Target, an acyltransferase from Actinomycetota: MPVADLLARWAPPKAAVLNLFVNRIPFVGLRMRAYGAFGVRFAEAGSGMLMLGAEVWSPQLLEFGRGSIVGRGCIVDARGGIRIGDHVNIGSETILMTAKHEVQDPDFGGTYEPITIGDRVWIATRATVLGGVTLGEGAVVAAGAVVTSDVAPYTIVGGVPARPIGERTRDLRYRLGYRANWV

Starting design, a 64-residue minibinder: MDEEFLDDEEQFLYALFKLLKKLAKNDSNTDIAEIIEILAQGYYAFRNGADYDTVLSDMKEALS

In silico complex, binder last:
């Protein structure tokens, strides 16, 4: 499909298309189809949601499990790869950041390490998860926590840096998914 | 609240989302990423001061 000279002059980079246009689409089904078209890999198309205002970087390196929900305004920086399992709930304004710089690197070089999030993990509002972290199945990350190391399954962590603060029941039976609302 | 005072950019953006919804419904075999890129380019051109009718004409040609 040809692009006229005027349109080419103002062509935004693909990251801007996602994060300034796609994430503002108010029709949930259309927005999620758009994410798929830009490379997000869904285990089950149509079952989960990236809510309005979420940012996605490197969508082709994001795997998104059944029924999982990424809350409003989250940053999903998948440049190092992010795998989100089934029925995961990620609270509003949470940051998943696979990119980093090494403190001792004299050239300030960037590195990327993957994030893996197990099934039925619950990450509360305004948490931060750094690259290289695995969140075990059923883990809970308390609001405002900064997770710098792996979290064992069914463990509740909180604080900065996050530390274990309790255990979660293993008897989790819920299934998530969006409820046909445009948001 | 007077909807007549909506920002021209906001009105244009919403119209593009409605157009995308129509095009995506009617073309099950087309990767909608190309359509989205064209619509985003038109939106960006418009918000950077390009003439409305010229943007519409160029988008129409690109989508044909």

The site was a largely nonpolar surface around the target's Phe21, bordered by its Arg24, Ile25, Pro26, Phe27, Leu30 and Phe38. It extended toward the target's N-terminus, where Leu6 and Leu7 sat in a helix and Trp10 and Pro12 in a loop. The binder's first two helices covered the Phe21 region, and its second and third met the N-terminal stretch. All structures and binding outcomes here were computed, not measured.

## Mutant 1: Leu63

The replacement p.Leu63Trp fell in the binder's third helix, where leucine had no lasting contact with the target. Predicted target engagement was reduced relative to the starting design. Tryptophan found no steady partner either, so the contacts did not explain the loss.

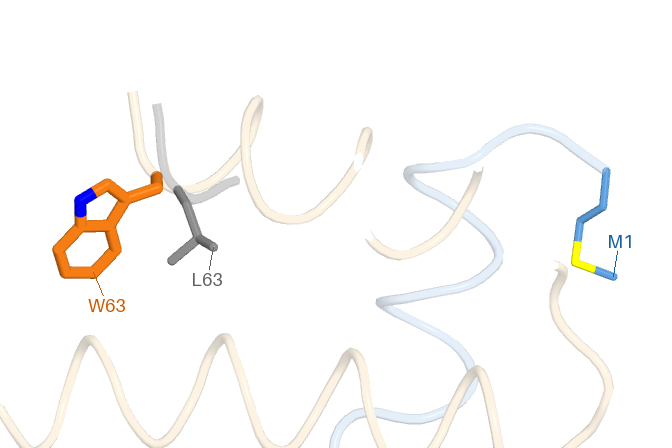
The binder's p.Leu63Trp with target Met1, showing the old side chain in gray, the new one in orange and the target in blue. The close-ups each come from a single predicted structure, whose polar contacts are dashed; the text follows the consensus of the predictions, so the two can differ.

## Mutant 2: Ile38 and Ala62

This mutant combined p.Ile38Pro in the second helix with p.Ala62Glu in the third. Both original residues grazed target Leu7, and Ala62 also brushed target Val3. I'd call the pair a loser for predicted binding. Neither new residue held a target contact. Proline may have distorted the helix, or glutamate may have suited its nonpolar neighbors poorly.

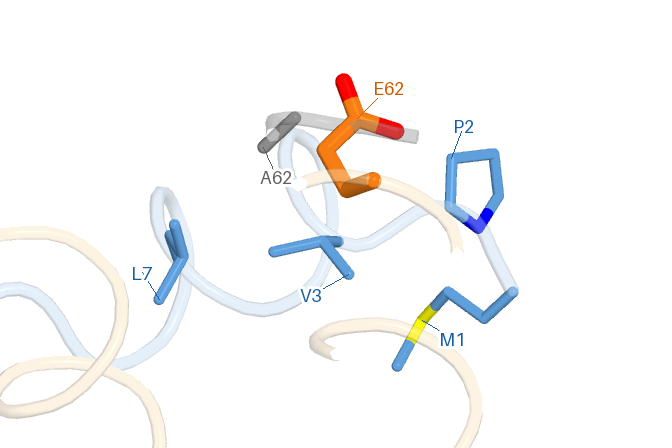
The binder's p.Ala62Glu with target Met1, Pro2, Val3 and Leu7.

## Mutant 3: Gln41

In the second helix, p.Gln41Ala shortened a side chain that lay against target Leu7 and Ala11. The replacement helped predicted binding, and this mutant became the best design so far. Alanine met target Leu6 and Trp10, while binder Ala50 took over from Asn48 against Trp10. A small nonpolar group probably fitted this greasy stretch better than a long amide. Binder Arg47 also came near the like-charged target Arg24.

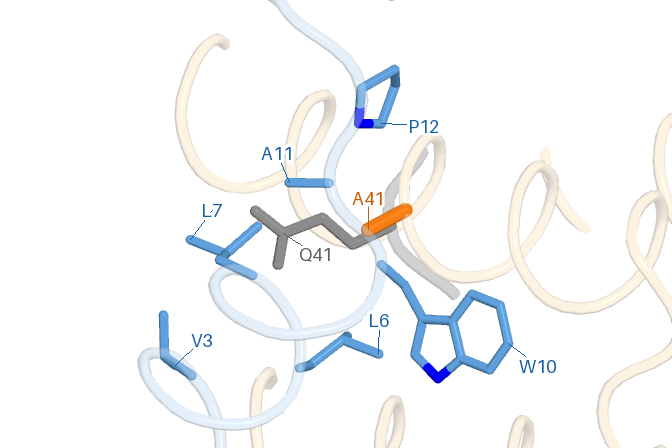
The binder's p.Gln41Ala with target Leu6, Leu7, Trp10, Ala11 and Pro12.

## Mutant 4: Arg47 and Glu61

Here p.Arg47Phe removed that second-helix charge near target Arg24, and p.Glu61Asn altered a third-helix residue resting on target Pro2. The modelled complex was strongly destabilized. Neither new side chain kept a steady contact, and binder Leu13 lost target Arg24. Any relief of charge repulsion was apparently outweighed, though the cost could not be assigned to either replacement.

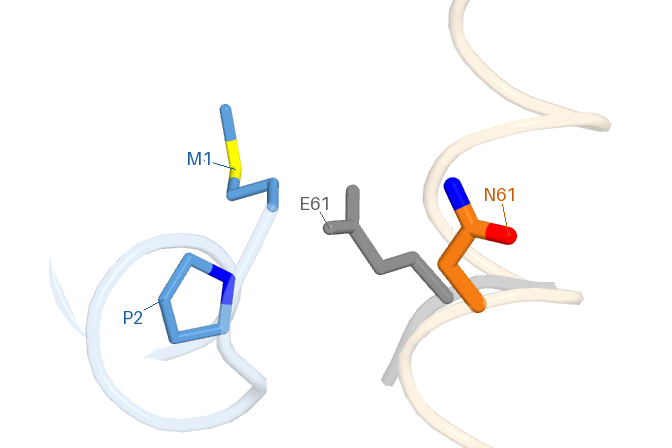
The binder's p.Glu61Asn with target Met1 and Pro2.

## Mutant 5: Ala40 and Tyr43

The replacements p.Ala40Gly and p.Tyr43Trp both lay in the second helix. Ala40 sat against target Val17 and Phe21, while Tyr43 touched Phe21 and hydrogen-bonded to target Arg24. Together they were expected to weaken binding. Glycine only skimmed alanine's partners, and tryptophan kept Phe21 but bonded to the backbone of target Leu20 instead. Binder Ala33 and Glu37 also lost target Phe38. The missing methyl group, the lost arginine bond or both could have been responsible.

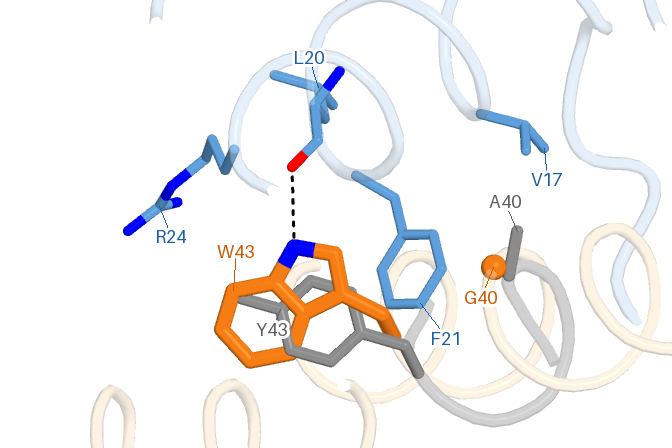
The binder's p.Tyr43Trp and p.Ala40Gly with target Val17, Leu20, Phe21 and Arg24.

## Mutant 6: Ala50

The replacement p.Ala50Val enlarged a binder loop residue that touched target Trp10. The prediction placed it about level with the best design so far, and it was not kept. Valine added target Leu6, but binder Ala41 lost Trp10 amid other small shifts, suggesting an exchange of contacts with little net gain.

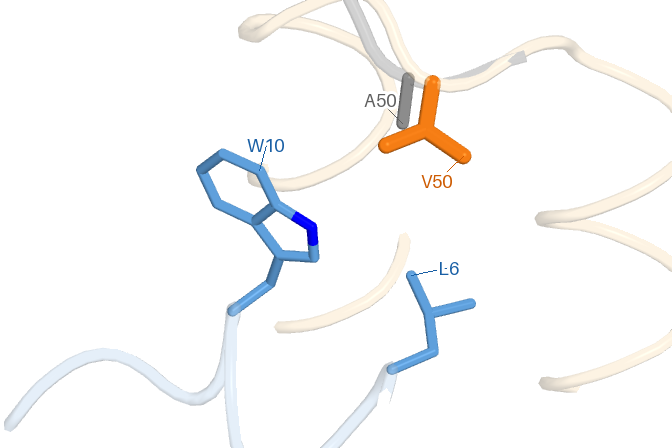
The binder's p.Ala50Val with target Leu6 and Trp10.

## Mutant 7: Glu37 and Ala41

This mutant paired p.Glu37Met with p.Ala41Lys in the second helix. Glu37 formed a salt bridge with target Lys14 and touched target Phe38, and Ala41 met target Leu6 and Trp10. Predicted engagement fell below that of the best design so far. Methionine lay along target Pro12, Lys14, Val17 and Phe38, while lysine hydrogen-bonded to the backbone of target Leu7 and Trp10. These gains perhaps failed to repay the lost salt bridge or the cost of partly burying a charge.

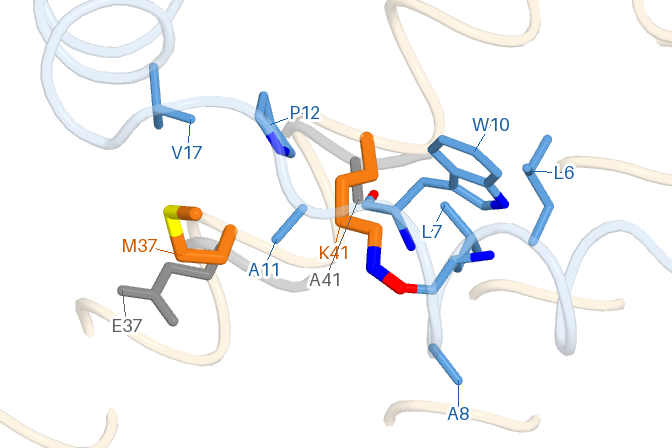
The binder's p.Ala41Lys and p.Glu37Met with target Leu7, Trp10, Ala11, Pro12 and Val17.

## Mutant 8: Leu39 and Ala41

Also in the second helix, p.Leu39Met changed a neighbor of target Phe21, and p.Ala41Phe put a ring where alanine met target Leu6 and Trp10. I'd call this a heavy loser for predicted binding. Methionine retained Phe21, while phenylalanine touched target Leu6, Leu7 and Pro12 but not Trp10. Crowding at position 41 was plausible, although the methionine could also have contributed.

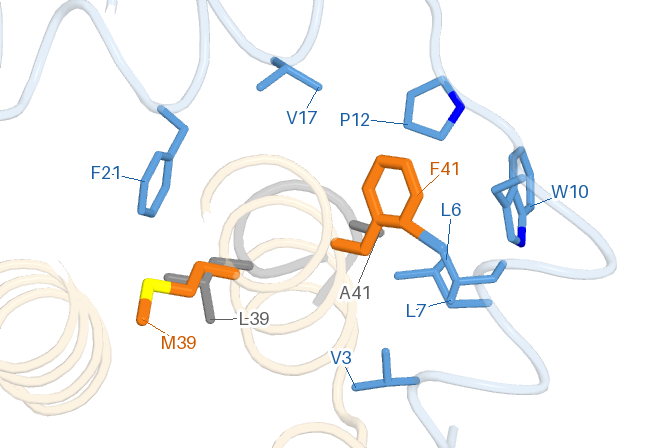
The binder's p.Ala41Phe and p.Leu39Met with target Leu6, Leu7, Trp10, Pro12 and Phe21.

## Mutant 9: Ile36

The replacement p.Ile36Met changed a second-helix residue nestled among target Phe21, Ala34 and Phe38. It hurt predicted binding severely. The mutant could not be placed reliably on the target, leaving its contacts unknown. Since both side chains are nonpolar, isoleucine's compact, branched shape probably mattered.

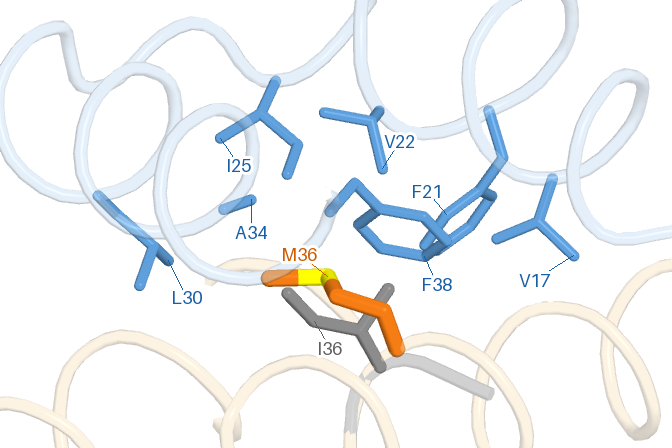
The binder's p.Ile36Met with target Val17, Phe21, Leu30, Ala34 and Phe38.

## Mutant 10: Asp58

In the third helix, p.Asp58Pro replaced a residue in slight contact with target Leu6. The outcome was a much less stable predicted complex. Proline touched target Met1 instead, and binder Ala50 lost target Trp10. Proline lacks the backbone hydrogen needed within a helix, so it may have bent this one.

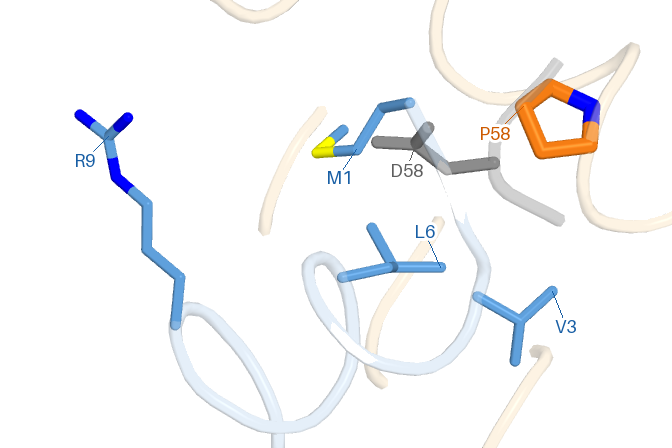
The binder's p.Asp58Pro with target Met1, Val3, Leu6 and Arg9.

## Mutant 11: Leu16 and Ala41

This mutant joined p.Leu16Tyr, at a first-helix contact with target Phe21, to p.Ala41Val, beside target Leu6 and Trp10. The pair was expected to weaken binding greatly. No trustworthy bound arrangement emerged. Both replacements added bulk at the interface, so either might have obstructed the fit.

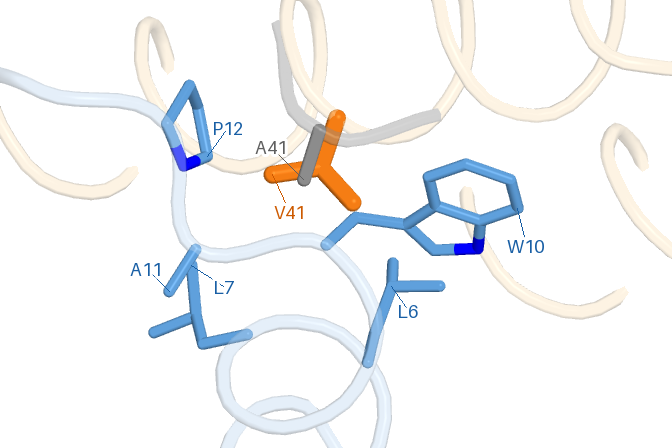
The binder's p.Ala41Val with target Leu6, Leu7, Trp10, Ala11 and Pro12.

## Mutant 12: Ile36 and Ala40

Here p.Ile36Met came with p.Ala40Leu, one helical turn away. Both original residues touched target Phe21, with Ile36 also meeting target Ala34 and Phe38, and Ala40 meeting target Val17. The prediction put this mutant far below the best design so far. Its position on the target was uncertain. Methionine alone had already caused a large predicted loss, so the result said little about leucine at position 40.

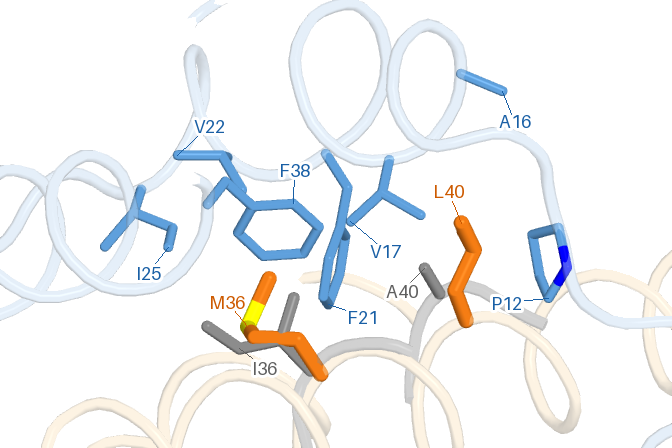
The binder's p.Ile36Met and p.Ala40Leu with target Val17, Phe21, Val22 and Phe38.

## Mutant 13: Leu13 and Tyr44

The replacement p.Leu13Ile altered a first-helix contact with target Phe21 and Arg24, while p.Tyr44Leu altered a second-helix contact with target Trp10. Predicted engagement improved, and both were carried forward in the new best design so far. Isoleucine kept the same partners, whereas Leu44 settled against target Pro12 and Leu20. Binder Ala41 shifted from Trp10 to Pro12, and binder Asp58 reached target Leu7. Closer nonpolar packing around Pro12 was a possible reason, but neither replacement was tested alone.

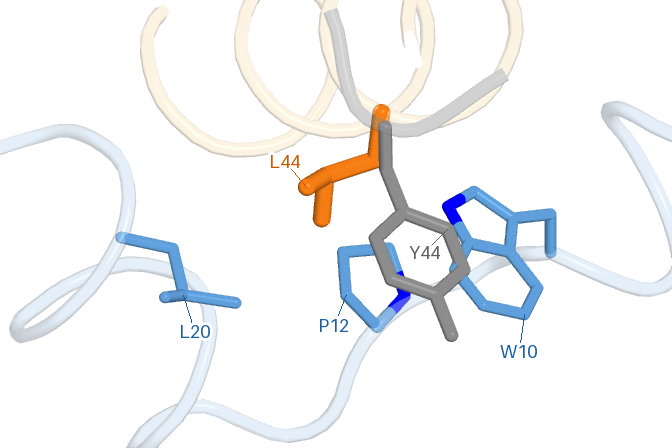
The binder's p.Tyr44Leu with target Trp10, Pro12 and Leu20.

## Mutant 14: Asp58

The replacement p.Asp58Glu lengthened the third-helix side chain lying against target Leu7. I'd call it neutral for predicted binding, and aspartate stayed. Glutamate touched target Ala4, Leu6 and Leu7 and hydrogen-bonded to the backbone of the last two. Those bonds may merely have offset the cost of shedding water and immobilizing a longer side chain.

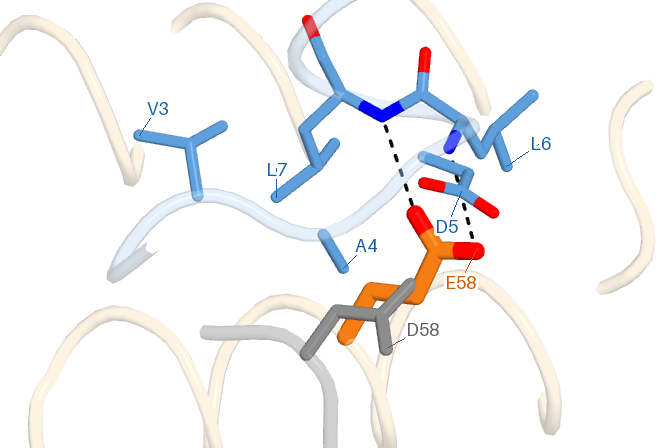
The binder's p.Asp58Glu with target Ala4, Leu6 and Leu7.

## Mutant 15: Glu37 and Ala62

This mutant combined p.Glu37Met with p.Ala62Leu. Glu37 now touched only target Phe38, and Ala62 had no steady target partner. The pair hurt predicted binding badly. Methionine reached target Pro12, Val17 and Phe38, and leucine met target Val3 and Leu7. However, binder Leu39 lost target Phe21 and binder Asp58 lost Leu7, so the new packing may have shifted the binder. With no salt bridge left to lose, that explanation did not apply here.

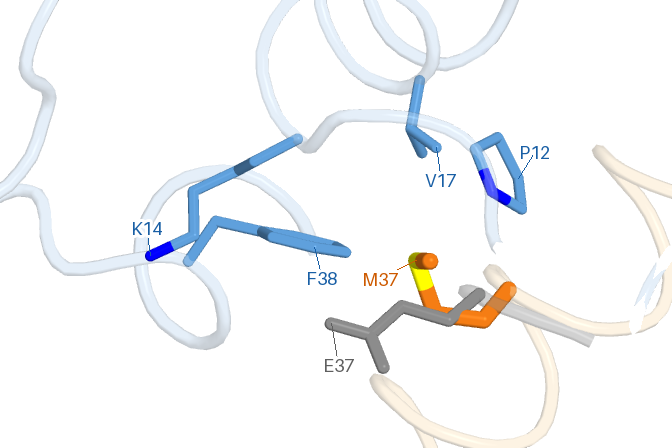
The binder's p.Glu37Met with target Pro12, Lys14, Val17 and Phe38.

## Mutant 16: Met59

In the third helix, p.Met59Leu replaced a residue without a lasting target contact. The predicted stability of the complex was essentially unchanged, and methionine was retained. Leucine reached target Leu7, but this peripheral contact apparently added little.

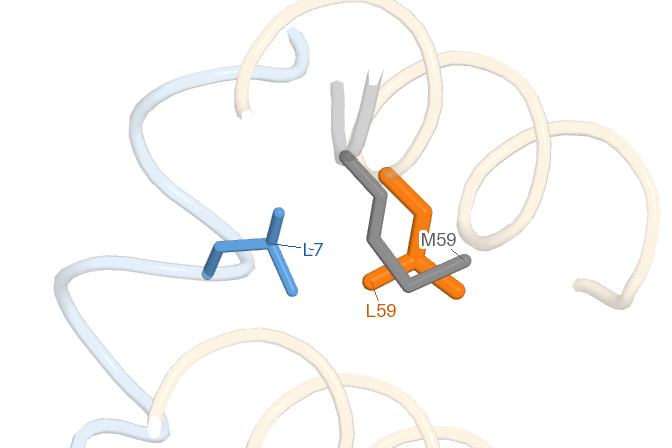
The binder's p.Met59Leu with target Leu7.

## The final design and the target's preferences

The best design overall was mutant 13, carrying p.Leu13Ile, p.Gln41Ala and p.Tyr44Leu. Its predicted binding was far better than the starting design's, and its interface was modelled with confidence.

Final design: MDEEFLDDEEQFIYALFKLLKKLAKNDSNTDIAEIIEILAAGYLAFRNGADYDTVLSDMKEALS

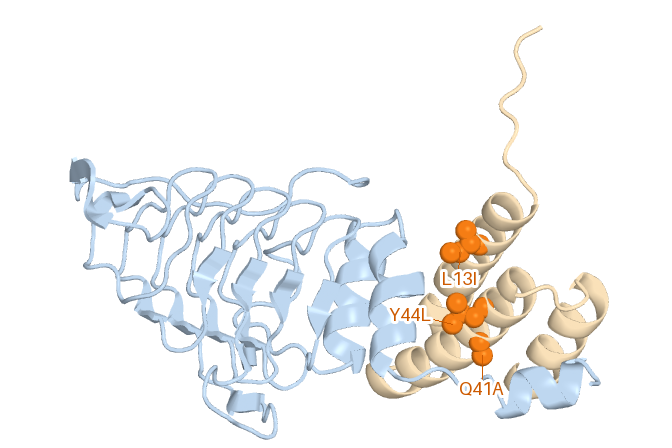
The final complex, with the target in pale blue, the binder in pale orange and side chains differing from the start as orange spheres.

The predictions favored a close nonpolar fit around target Phe21, supplied by binder Ile13, Leu16, Phe17, Ile36, Leu39, Ala40 and Tyr43, the last also hydrogen-bonding to target Arg24. Branched isoleucine at position 36 was strongly preferred to methionine. Binder Leu20, Lys21 and Ala33 extended the interface over target Leu30, Phe27 and Phe38, respectively, but were never varied.

Near target Pro12, the predictions favored a small side chain at binder position 41, where alanine outperformed glutamine on its own. They also favored leucine at 44, in combination with isoleucine at 13. Binder positions 50, 58 and 59 tolerated conservative replacements without predicted gain.

The predictions argued against proline within the binder's helices and tryptophan at 63. More tentatively, because these came only in pairs, they disfavored larger residues at 41, methionine at 37, tyrosine at 16, and departures from Ala40, Tyr43 and Arg47. Extra contacts alone did not reliably improve predicted binding, and both gains came with a smaller nonpolar side chain facing the target's Trp10 loop.